Interviewer: How does a small helical binder hold a surface where greasy side chains lie among charged ones?

Designer: It has to cover the nonpolar patches while leaving charges with water or a partner. Our target is the bacteriophage Gp15 protein from Treponema. The structures and binding effects are all computed, and none has been tested experimentally.

Interviewer: The target sequence is: MIDLKKTGLPESVEVEGGLYYIQTSFKYWLRFLELLETKDTPPNDFDFMYKNKKPSNRLDGLFTLVQFGNPPQILPRIQKSEAAEKVIDYTIDADYIYAAFLEQYGIDLVTSDMHWYKFQALFRGLHDTKLNEIIGYRLYEHTGGKKTDHDRQMEELRRAWKLPLEADETDEDLIDFENKLRGIE

The starting minibinder is: SRARHIARLRAAAREMQRYRAAAADKNTPGMTGDQRNNRKLDLRLRAEMIASLIPFVVNYLQKEKAKEKKQ

This is the structural model for those sequences.
């Protein structure tokens, strides 16, 4: 999280007691996320995320980079998880993200740069943009009762704006995960 | 070691499920529609990052174990 009492944002990670300075630019982090989704690459393909020295154990480094990319937040008590469709893709939705930042903040994301934490905070702060409408369509759920004309319109919009990516993880996925871990032990 | 990395994977999976559960939480008093949606999206994006990490690490560890079984 951003700490307003400090003069800067975090720029390093600790891996096995060593200190490693990392790229904090949101542009690097978007590339990091994209590479992580391609899977099946050597862990040292993530070396571009380190400014100088790299950790000898690149796998531990990768765990730590993901922890840095997800700064801690206060979470409510645990509830039953839901299957989730993808809501935003930084490549597919790039034009809407770009327009939202320019409209609301006067920030041109093509010519500007910022720390990943600042990007995340500003992204969370977006409101009343076309991107927010699209997010609302993709997150729409009918919560009970008879469907109204509004509900049918929202379901149509959800289908129209649905990302073409795989969405559902089930109880079978969790069982498969545990079986895979037992096989590697 | 492999045992340590498997332990980190289990911890990551638990954290991912925590984010998914928090994203499903409907208790958002005082939030506007955009604030509620943005909160859900942020939590889902956090879970997605971990979900991308998990198969990457599993595949790597499977390959490493296969190398160890060559005798």

What does the edit S52R do?

Designer: Binder S52, in the second helix, rests against target L36. With arginine, predicted binding is about the same. R52 pairs with target E37 and hydrogen-bonds to the L33 backbone, but also nears the positive K86, which may cancel the benefit. Serine stays.

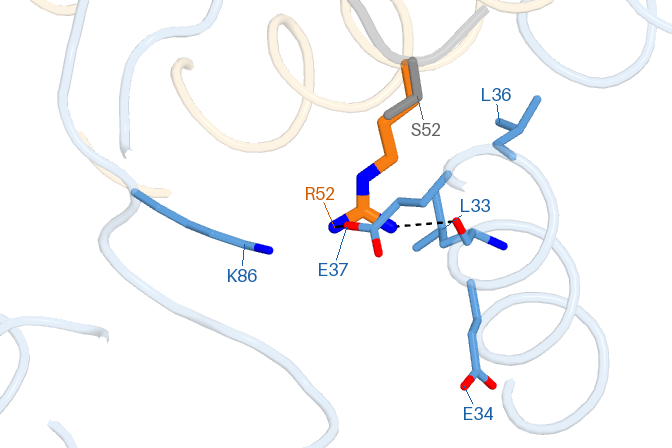
S52R beside target L33, L36, E37 and K86, with the old side chain gray, the new one orange and target residues blue. In every panel, a dashed line is a polar contact in that particular model; the text follows the consensus of the predictions, so the two can differ.

Interviewer: And L41T, on the same helix?

Designer: The leucine lies against target V87, I88, F123 and I135. The mutant has stronger predicted binding and becomes the current lead. Threonine keeps only V87 in this model, while binder K40 gains target L139. A smaller residue may let the helix settle better, though the contacts don't establish that.

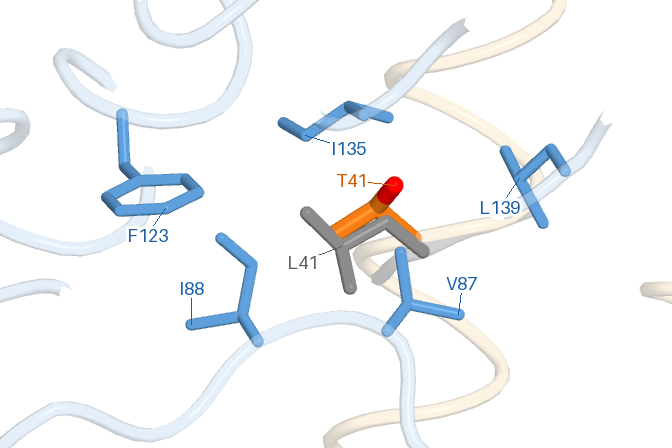
L41T with target V87, I88, F123 and I135.

Interviewer: What about A22G?

Designer: This first-helix alanine only grazes target L75 and I78. Predicted binding holds level, so alanine remains. Glycine just brushes target P76, suggesting the methyl group contributes little.

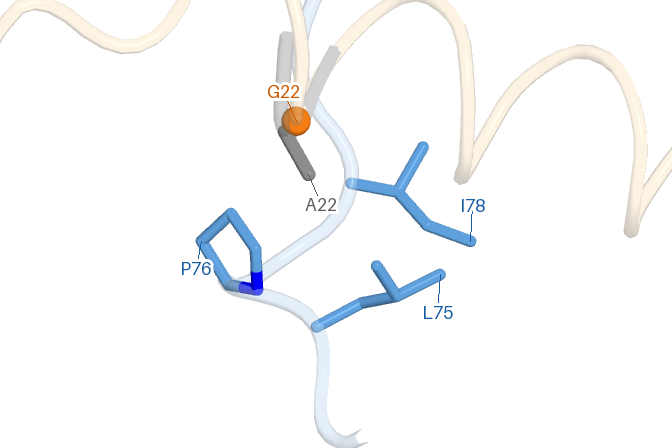
A22G near target L75, P76 and I78.

Interviewer: How does V57F fare?

Designer: V57, in the second helix, nestles against target L59 and F63. Predicted binding is much weaker, and the current lead stands. Phenylalanine touches the same residues, but binder H5 loses both and binder L9 loses F63. The ring probably crowds the first helix off this shared patch.

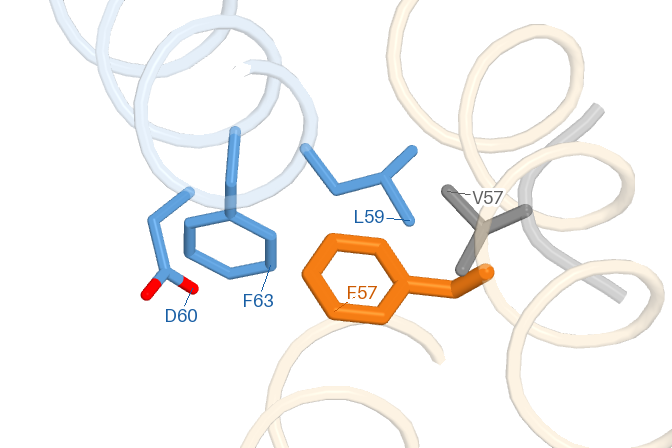
V57F with target L59, D60 and F63.

Interviewer: What happens with S52G?

Designer: It removes the serine side chain that meets target L36. There is no real change in predicted binding, and we keep serine. Glycine scarcely reaches L36, and binder L53 loses it too. Since arginine is also neutral, this position seems tolerant.

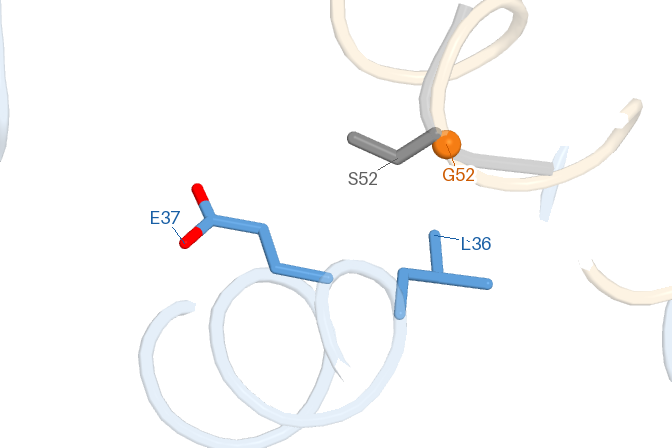
S52G beside target L36 and E37.

Interviewer: And its neighbor, with A51P?

Designer: A51 has no consistent contact with the target. Proline makes predicted binding far weaker and is dropped. It finds no partner either, and binder N38, M49 and L53 lose their packing against target R124, N70 and L36, respectively. Proline lacks the backbone hydrogen a helix needs, so it likely distorts the helix carrying them.

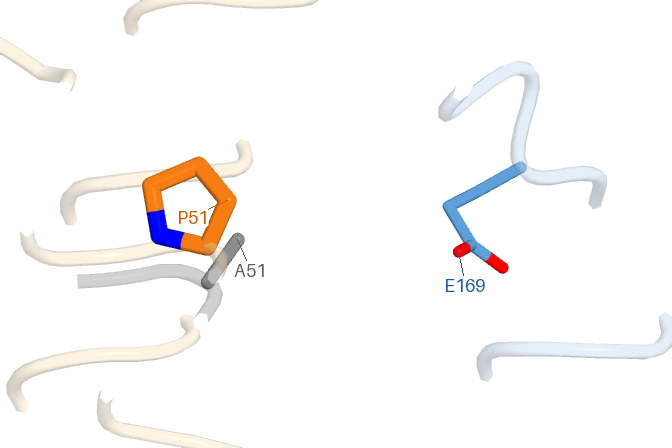
A51P with target E169.

Interviewer: What does L53R do?

Designer: L53 sits among target L36, L62, F63 and V66. Predicted binding is far weaker, so leucine stays. The mutant cannot be placed reliably on the target, leaving its contacts unknown. Burying a charge in this oily pocket is the likely cost.

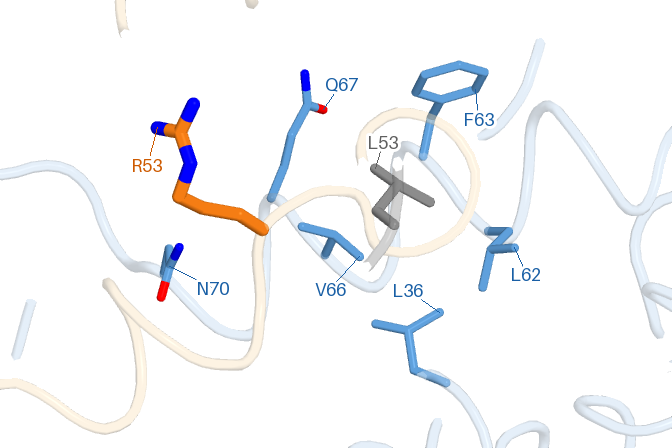
L53R, overlaid on the earlier design's pose, among target L36, L62, F63 and V66.

Interviewer: What about I54M?

Designer: The isoleucine leans on target F177. The swap leaves predicted binding essentially unchanged and isn't kept. Methionine meets the same ring, so either nonpolar side chain appears adequate.

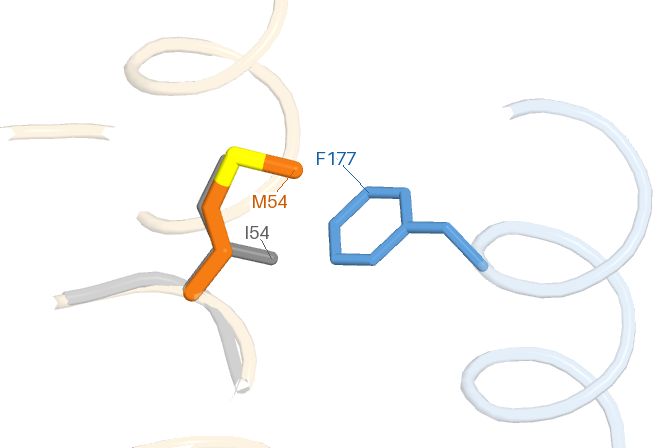
I54M with target F177.

Interviewer: And I6L, in the first helix?

Designer: I6 touches target L181, I184 and E185. Predicted binding is comparable, and isoleucine remains. Leucine preserves those contacts, suggesting that the exact branching matters little.

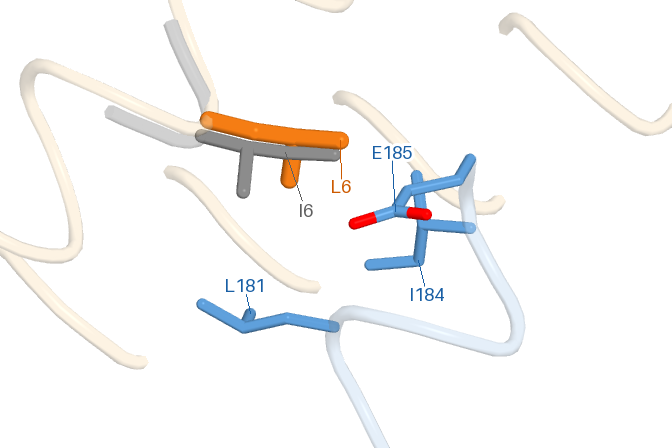
I6L with target L181, I184 and E185.

Interviewer: How does L43K compare?

Designer: This second-helix leucine only skims target Q73 and L75. Predicted binding becomes much weaker, and the edit is discarded. Lysine makes no lasting target contact, so the interface doesn't explain a loss this large. Perhaps leucine helps hold the binder's own helices together.

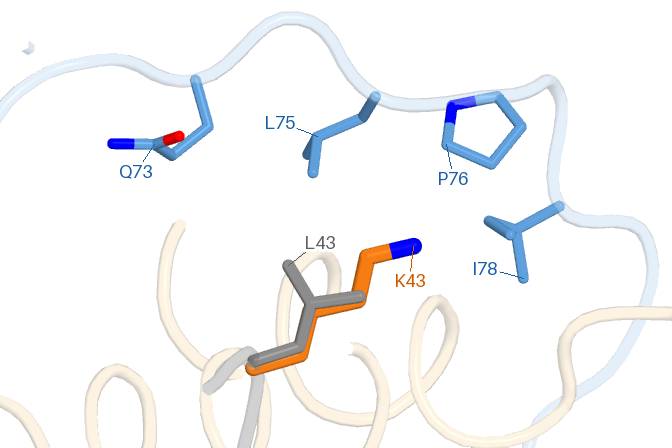
L43K near target Q73, L75, P76 and I78.

Interviewer: What about R10H?

Designer: R10, in the first helix, forms salt bridges with target E178 and E185 and lies against L181. Histidine gives similar predicted binding, so the current lead stands. It keeps L181 without the bridges. They may be worth little because water competes for those charges.

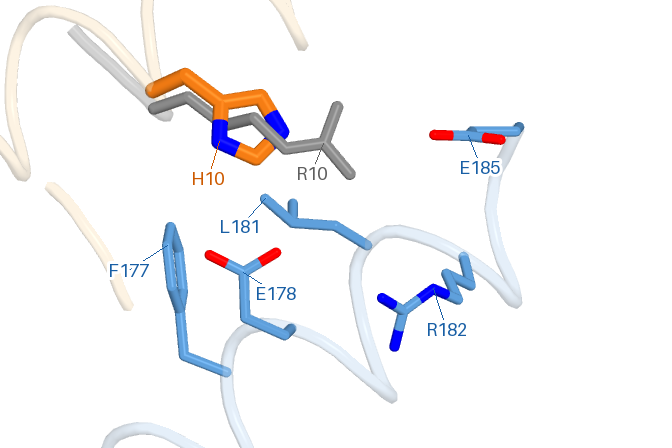
R10H with target E178, L181 and E185.

Interviewer: And P55R?

Designer: P55, within the second helix, contacts target K39. Predicted binding is stronger, making this the current lead. Arginine forms a salt bridge with target E37, and binder H5 gains a hydrogen bond to target N57. Both the charge pair and a more regular helix without proline could help; this mutant cannot separate them.

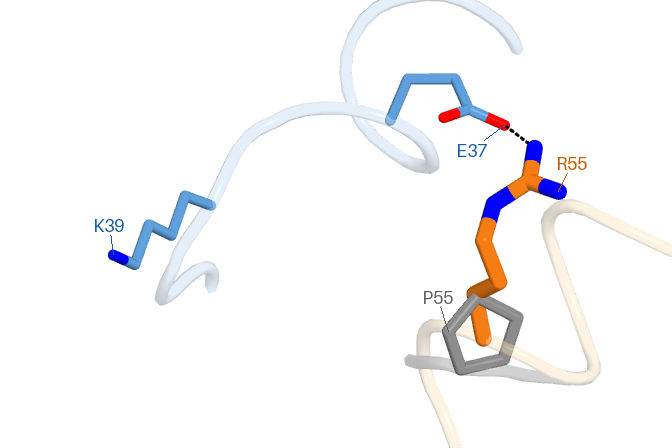
P55R with target E37 and K39.

Interviewer: What does V58T do?

Designer: In the current lead, V58 rests on target K180. Predicted binding hardly moves, and valine stays. Threonine is similarly shaped and keeps that contact, presumably with its hydroxyl still open to water.

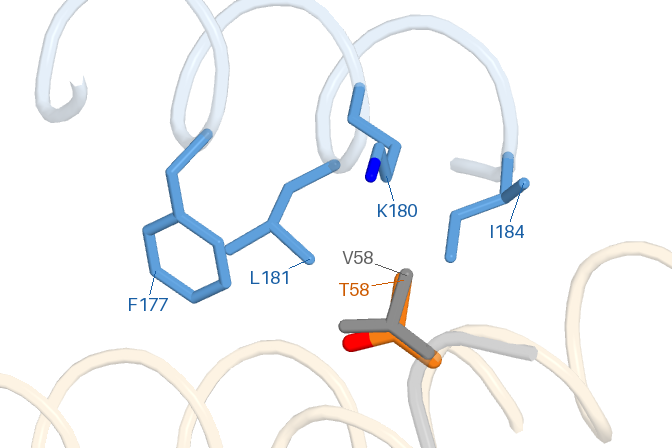
V58T with target F177, K180, L181 and I184.

Interviewer: And F56Y?

Designer: The binder's ring fits among target L36, T41, P43, F46 and L62. Tyrosine makes no appreciable difference to predicted binding and isn't adopted. It hydrogen-bonds to the backbone of target T41 but loses P43, plausibly an even trade.

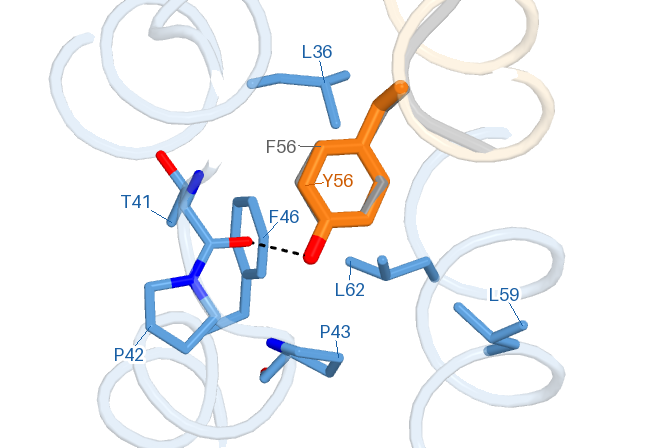
F56Y among target L36, T41, P43, F46 and L62.

Interviewer: What about R44Y?

Designer: R44, in the second helix, lies along target A84 and V87. This mutant's predicted binding is stronger, and it becomes the current lead. Tyrosine packs against target E85 and V87. Binder Q17 gains a hydrogen bond to the backbone of target E82, while binder R20 settles against E82 and A84. The ring may seat this target loop against both helices.

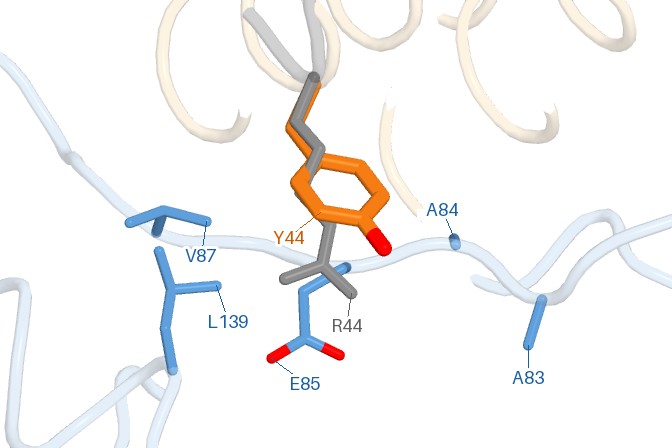
R44Y with target A84, E85, V87 and L139.

Interviewer: And R2L?

Designer: R2, at the start of the first helix, touches target I184 and hydrogen-bonds to its backbone. Predicted binding stays about level, so arginine remains. Leucine keeps the packing alone, suggesting the hydrogen bond is dispensable.

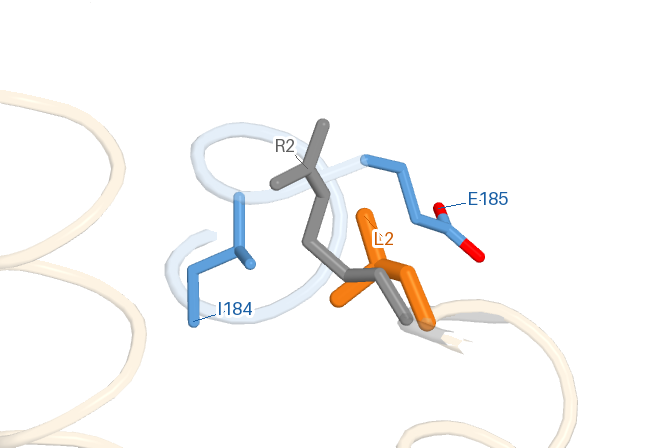
R2L with target I184 and E185.

Interviewer: Which design comes out best overall?

Designer: The one carrying L41T+P55R+R44Y, with far stronger predicted binding than the start. Its interface is modeled confidently, although R55 now meets target E169 instead of E37, so that salt bridge is uncertain.

Its sequence is: SRARHIARLRAAAREMQRYRAAAADKNTPGMTGDQRNNRKTDLYLRAEMIASLIRFVVNYLQKEKAKEKKQ

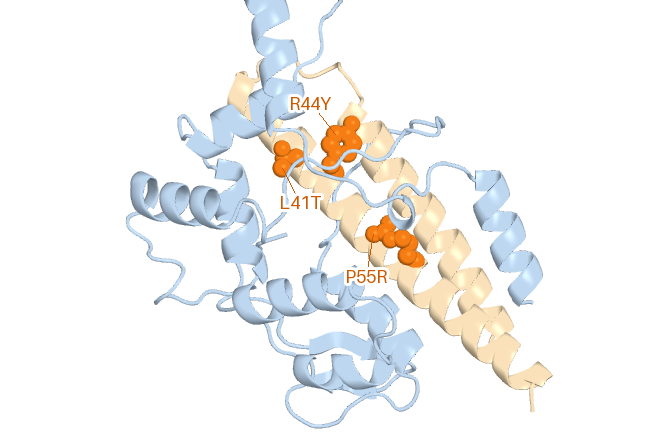
The final complex, with the target pale blue, the binder pale orange and side chains that differ from the start as orange spheres.

Interviewer: So what does this target want from a binder?

Designer: The predictions favor a closely fitted nonpolar center: leucine at binder 53 against target L62, F63 and V66, compact valine at 57 against L59 and F63, and an aromatic ring at 56 near F46. Nonpolar residues at binder 6 and 54 cover target L181 and F177. Beside the target's V87 loop, threonine at binder 41 and tyrosine at 44 are preferred, and arginine does better than proline at 55.

Binder positions 2, 10, 22, 52 and 58 tolerate the changes tried, and an extra salt bridge or hydrogen bond doesn't guarantee a gain. The models argue against charge at 53, a bulky ring at 57, proline at 51 and lysine at 43, even though those last two positions have little direct contact with the target.